Researcher: The target is a PPM-type phosphatase domain-containing protein from Actinomycetes.

Target sequence: MEALPGNLAGDVADSLPGRSLKTRKAEGKKSAQRGRKDETFSRFKLKQLKQAAKHELDCLLNSTDRVREYLAQHRCTSLDRNLFAVGDGHGNAAVISVARVGFSQRSEAEGCQKVEEVQGSGDIKPLGAALLGLDGVKLSGHHFQSRVDGRAMVVAEAETAAGKLDSETLDALADVSVWFPKL

Starting minibinder sequence: MSNYTDEEVDRAFDLFIEQAVFNGNYSGLTESEAARLFRLLIIFAFGTISDEERREMDALIDKFLAAQ

Modeller: All structures and binding effects here are computed, and none has been measured in an experiment.

Researcher: The first step is V21T, in the binder's first helix. What happens?

Modeller: Computed binding goes down. V21 lightly brushes target L127, G128 and L131, and with threonine the binder cannot be placed reliably. A hydroxyl may be unwelcome beside those leucines. The starting design remains the running best.

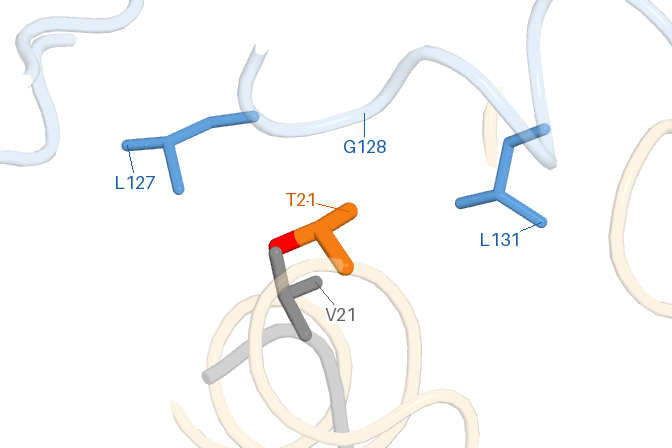
V21T near target L127, G128 and L131, with the old side chain gray, the new one orange and target residues blue. These views use one predicted model apiece and draw its polar contacts as dashes; the text counts only contacts that most of the models share.

Researcher: What about V21R, E31V and T48I together?

Modeller: Predicted affinity decreases sharply. Besides putting a charge near those leucines, this replaces E31, which rests against target L134, and the loop residue T48, which meets target G91. The resulting pose is uncertain, and no single swap can be blamed.

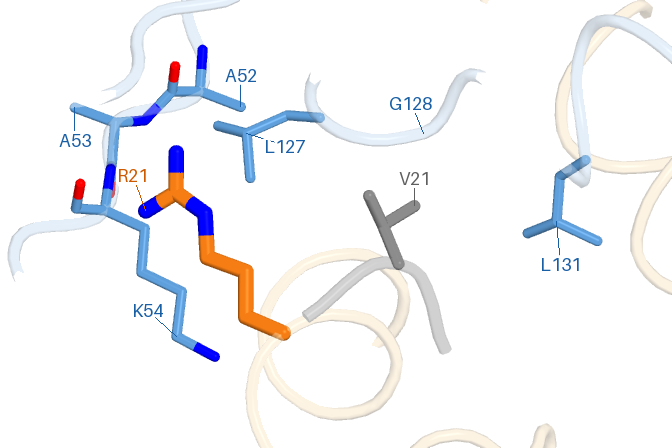
V21R laid onto the earlier pose, near target A52, K54, L127 and L131.

Researcher: And F38V, in the second helix?

Modeller: It is predicted to bind more weakly. F38 lies against target L131 and L132. Valine is also hydrophobic but may be too short to reach them, though the variant gives no dependable pose to check.

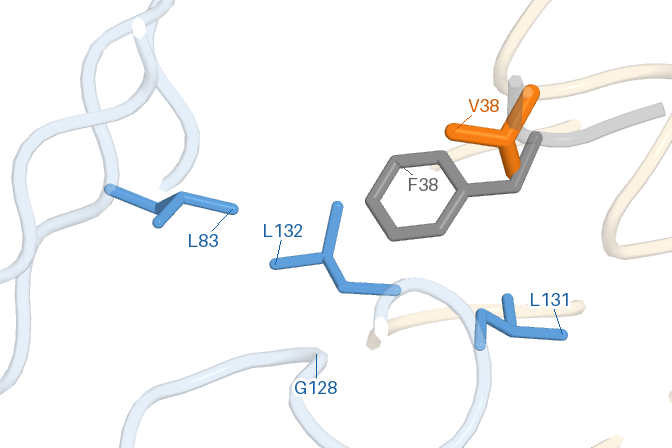
F38V with target L83, G128, L131 and L132.

Researcher: How does F38H compare with the running best?

Modeller: It underperforms badly in silico, with no convincing placement. Histidine keeps a ring but brings polar nitrogens to a leucine patch, suggesting that a ring alone is not enough here.

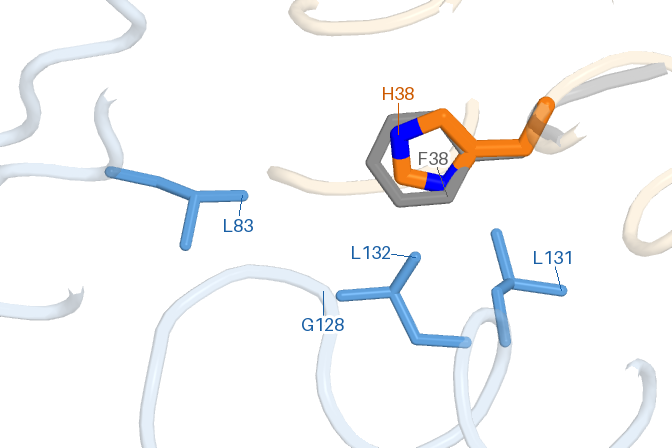
F38H overlaid on the earlier pose, with target L83, G128, L131 and L132.

Researcher: What comes of A20T, V21G and F38I?

Modeller: Computed binding goes far down, and the pose is unresolved. Binder A20 and V21 both graze target L131, so all three swaps alter one patch. Glycine may loosen the helix and isoleucine may fit poorly, but their effects cannot be separated.

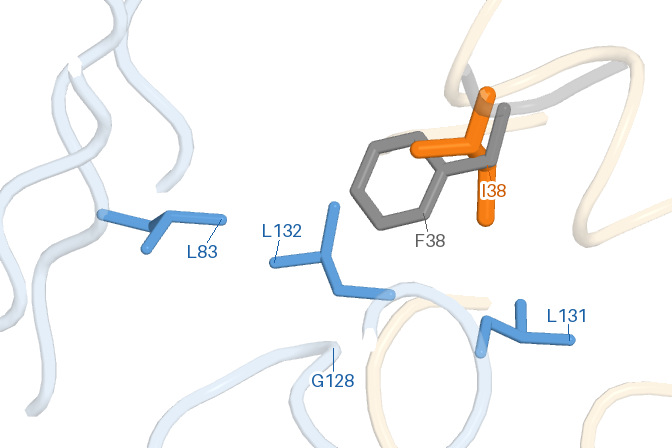
F38I superimposed on the earlier pose, beside target L83, G128, L131 and L132.

Researcher: And D10W, A20Y and A45W?

Modeller: That set is computed to be unfavorable. The original residues only skim target K50, L131 and L49, respectively. Three large aromatics might crowd the interface, although the modelled complex is too uncertain to show it.

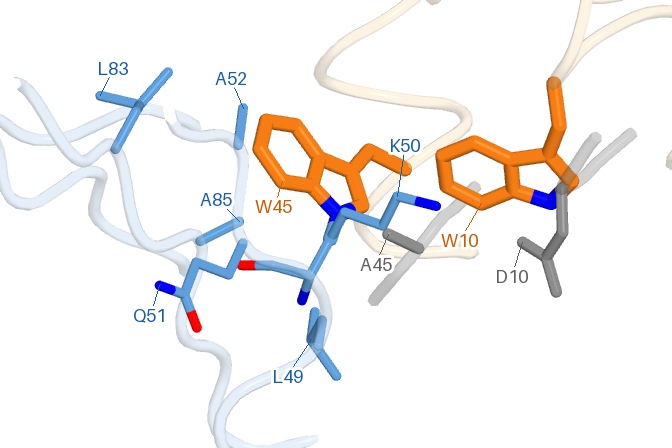
A45W and D10W near target L49, K50, A52 and L83.

Researcher: What does A45L do alone?

Modeller: Predicted affinity is essentially unchanged. In the second helix, alanine just reaches target L49, whereas leucine settles against L49 and K50. The added contact brings no evident benefit, so A45 stays.

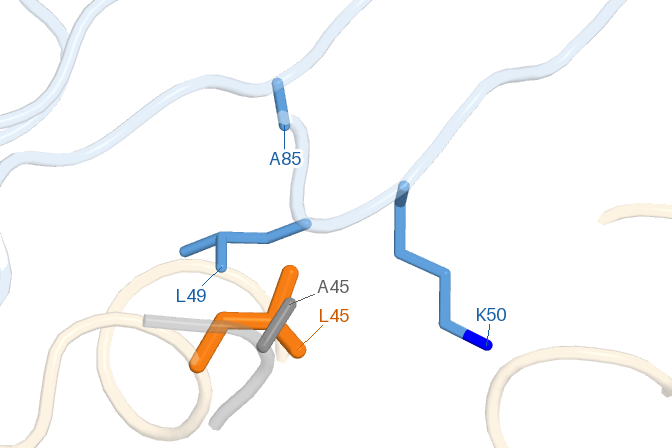
A45L with target L49, K50 and A85.

Researcher: How about I17Y, F38L and A45V?

Modeller: The combination underperforms in silico. It changes the binder residues facing target K50 and A52, the L131 patch, and L49 all at once. Without a trustworthy pose, the cause stays open. The starting design is still the running best.

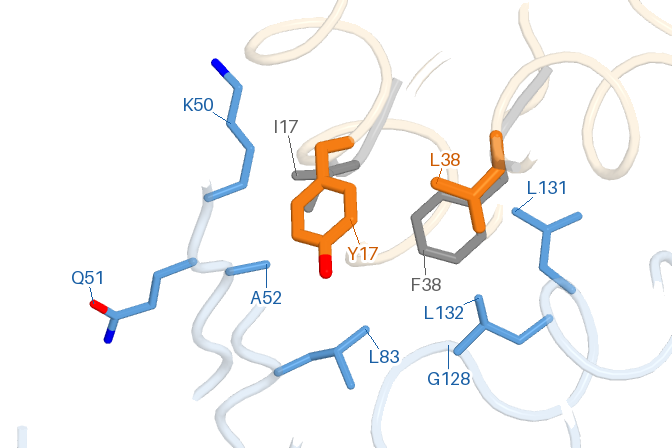
F38L and I17Y near target K50, A52, L131 and L132.

Researcher: The next step is N23D, in the first helix.

Modeller: Predicted affinity increases greatly. Asparagine hardly engages target K54, while the similarly sized aspartate forms a salt bridge with it, the likely source of the gain. Binder V21 also closes against target L127, and binder A35 and R36 against target D135, while binder I17 leaves target A52. This becomes the running best.

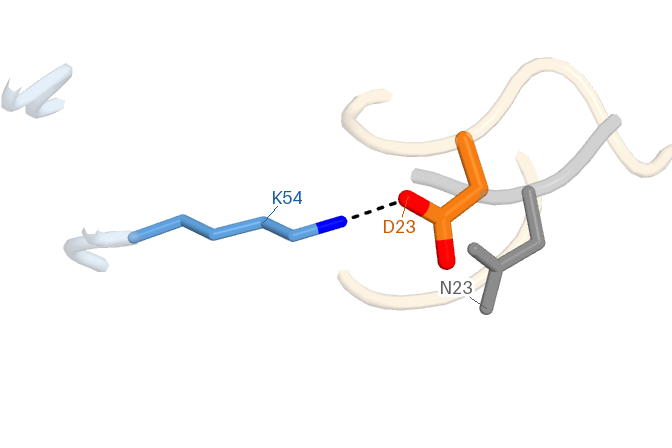
N23D beside target K54.

Researcher: With D23 in place, what does A35I do?

Modeller: Computed binding goes down. A35, in the second helix, nestles against target L131, L134 and D135, but isoleucine only grazes A130 and L131. Binder R36 also loses its salt bridge to target D135. The larger side chain probably holds the helix away, and alanine is retained.

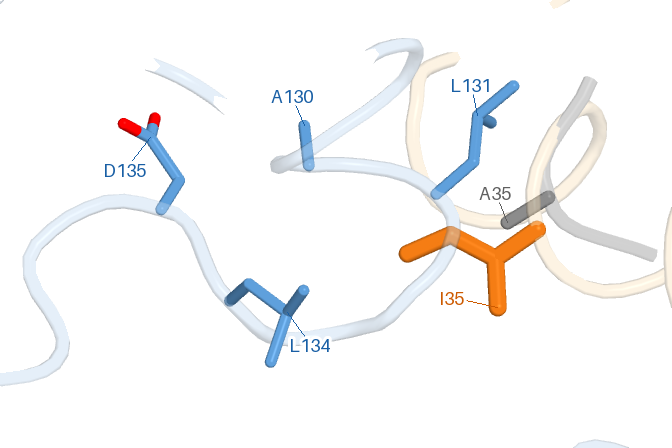
A35I with target A130, L131, L134 and D135.

Researcher: What about D14A, F22H and R36L?

Modeller: That variant is predicted to bind far more weakly. The salt bridges from binder D14 to target K50 and binder R36 to target D135 disappear. H22 makes backbone hydrogen bonds with target A53 and K54 and still meets K54 and L127, but gives up phenylalanine's packing against A52 and A53. The new bonds apparently cannot offset the combined losses.

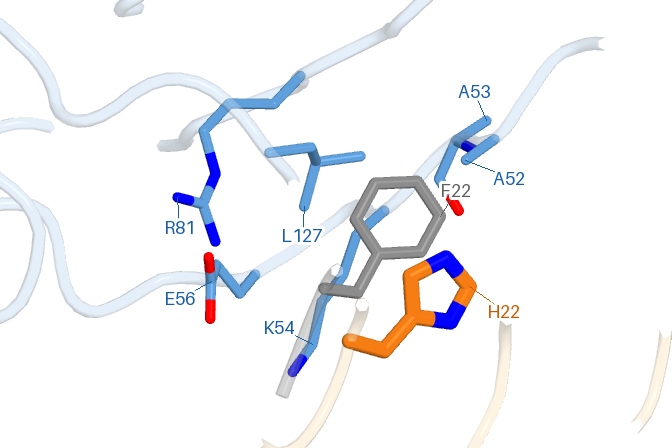
F22H among target A52, A53, K54, R81 and L127.

Researcher: And F13L, F22V and F38D?

Modeller: Predicted affinity decreases steeply, leaving no credible pose. Three binder rings go: F13 against target K50, F22 against target A52 through K54 and L127, and F38 against target V95, G128, L131 and L132. Burying aspartate there is plausibly costly, though any of the swaps could contribute.

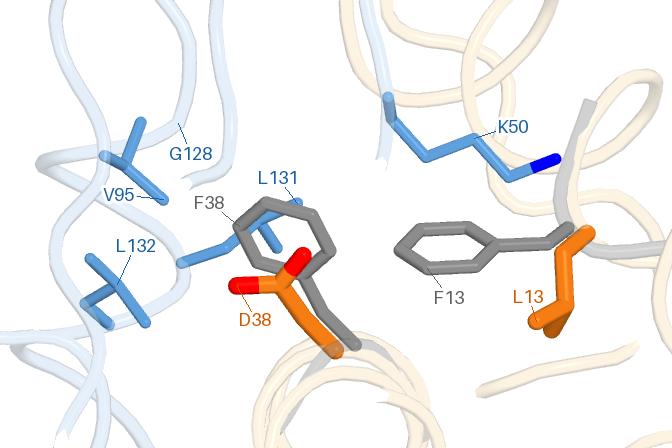
F38D and F13L laid onto the earlier pose, with target K50, V95, L131 and L132.

Researcher: What follows from S32R, F38L and F46D, all in the second helix?

Modeller: Computed binding goes up strongly, and all three join the running best. F46 lies against target L49 and A93. D46 keeps the L49 contact and hydrogen-bonds to the backbone of the target loop D88, G89, H90 and G91. Backbone NH groups suit a carboxylate, which may outweigh repulsion from nearby D88.

Binder L38 still covers target G128, L131 and L132, though not V95, and R32 only brushes target L134. Elsewhere, binder F22 gains a backbone hydrogen bond to target R81, while binder F16 leaves target L131. D46 is the most suggestive change, but this step does not isolate it.

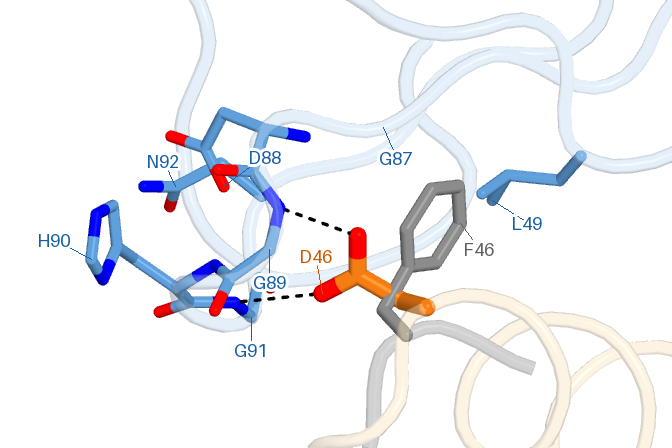
F46D with target L49 and residues G87 through N92.

Researcher: What happens with D46R?

Modeller: It is computed to be highly unfavorable, and the binder has no reliable placement. Arginine is longer, positive and unable to accept those backbone hydrogen bonds through its side chain. That supports a role for D46, which stays, without showing how much of the previous gain it supplies.

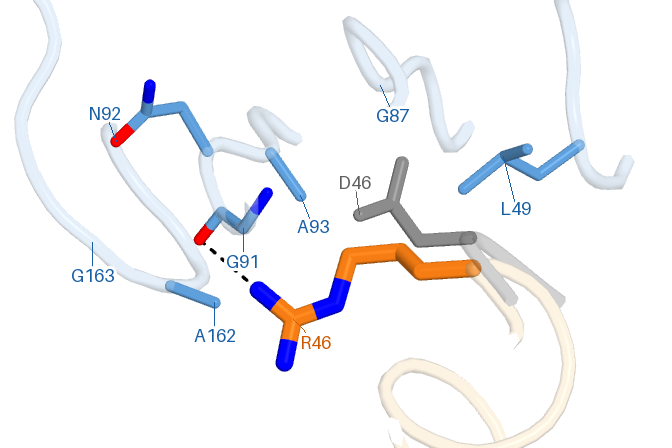
D46R near target L49, G87, G91, A93 and A162.

Researcher: And D62R, in the third helix?

Modeller: Computed binding holds level. Neither residue keeps contact with the target, which probably explains why this charge reversal matters so little. It is not carried forward.

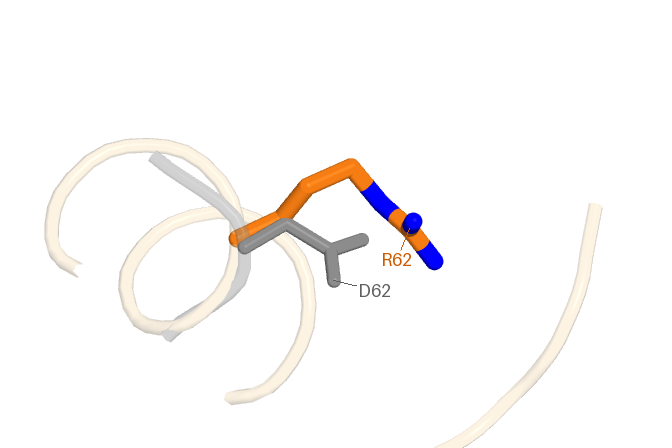
D62R, with no target residue close enough to draw.

Researcher: How does F16I fare?

Modeller: It performs about the same in silico. This first-helix position meets target L131 in the starting design, but by now neither phenylalanine nor isoleucine makes a lasting contact. F16 remains.

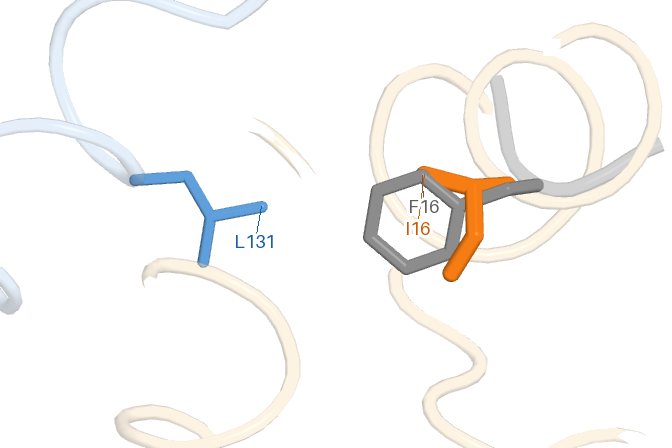
F16I with target L131.

Researcher: What about F13Q, I17W and A45I?

Modeller: The variant underperforms by a wide margin in silico. Q13 retains little of phenylalanine's contact with target K50, and W17 keeps target K50 and A52 but loses L83. I45 adds contact with K50, yet binder F22 loses its hold on target R81. A poorer seating of the first helix is plausible, with no one swap identifiable as the cause.

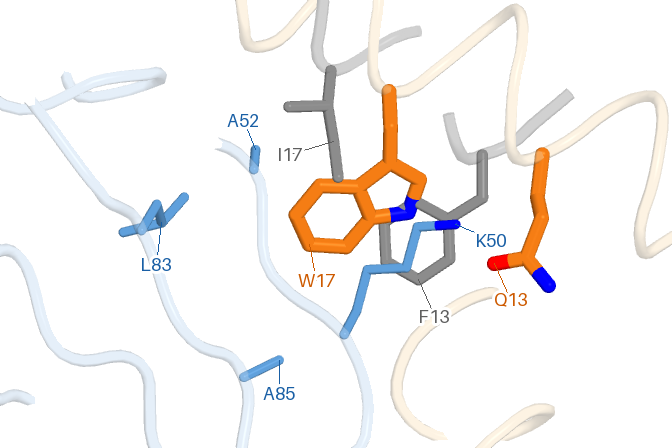
I17W and F13Q with target K50, A52, L83 and A85.

Researcher: And L41M, in the second helix?

Modeller: Predicted affinity stays about where it is. One hydrophobic side chain replaces another, and neither consistently reaches the target. The running best is unchanged.

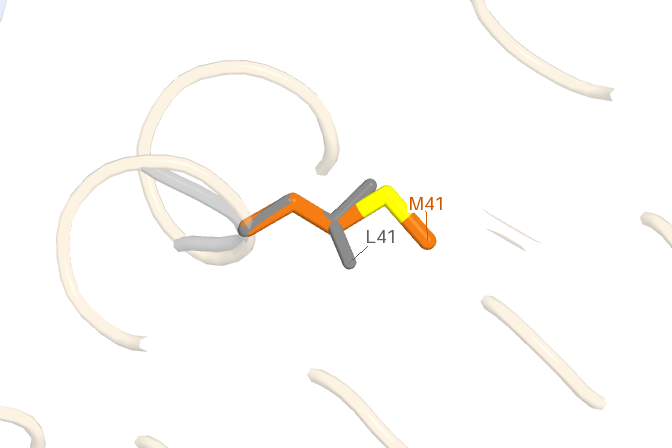
L41M, with no target residue near enough to show.

Researcher: Which design is best overall?

Modeller: The one carrying N23D, S32R, F38L and F46D. It is predicted to bind far more tightly than the start, with a confidently modelled interface.

Final sequence: MSNYTDEEVDRAFDLFIEQAVFDGNYSGLTEREAARLLRLLIIFADGTISDEERREMDALIDKFLAAQ

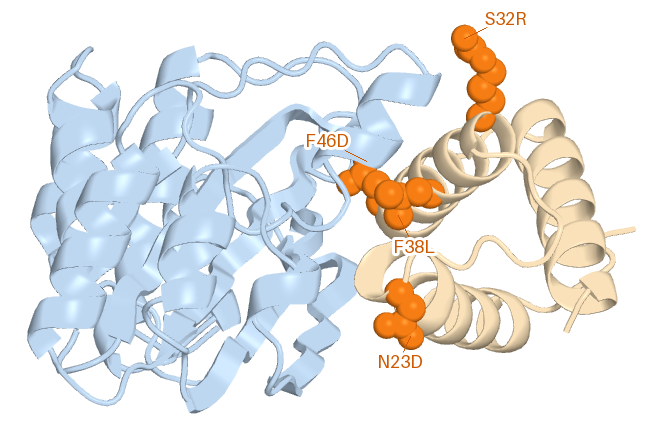
The whole final complex, with the target pale blue, the binder pale orange and side chains that differ from the start as orange spheres.

Researcher: What does this target want from a binder?

Modeller: The predictions favor a hydrophobic center with well-matched polar groups around it. On the binder's first helix, F13, I17 and F22 cover the target strand from K50 to K54, while acidic residues pair with its lysines: D14 with K50, and E18 and D23 with K54. Of the retained swaps, only N23D shows its benefit alone.

The target's L127, L131 and L132 favor nonpolar partners of the right shape: valine at binder position 21, a small alanine at 35, and leucine or phenylalanine at 38. Binder R36 and R39 supply positive charge for target D135, and aspartate at binder position 46 suits the backbone of the target loop from D88 to G91.

The predictions disfavor threonine at 21, isoleucine at 35, valine or histidine at 38, and arginine at 46, along with combinations that strip away salt bridges or the rings at 13 and 22. They show little to gain from leucine at 45 or from the swaps at 16, 41 and 62, which lack a lasting hold on the target.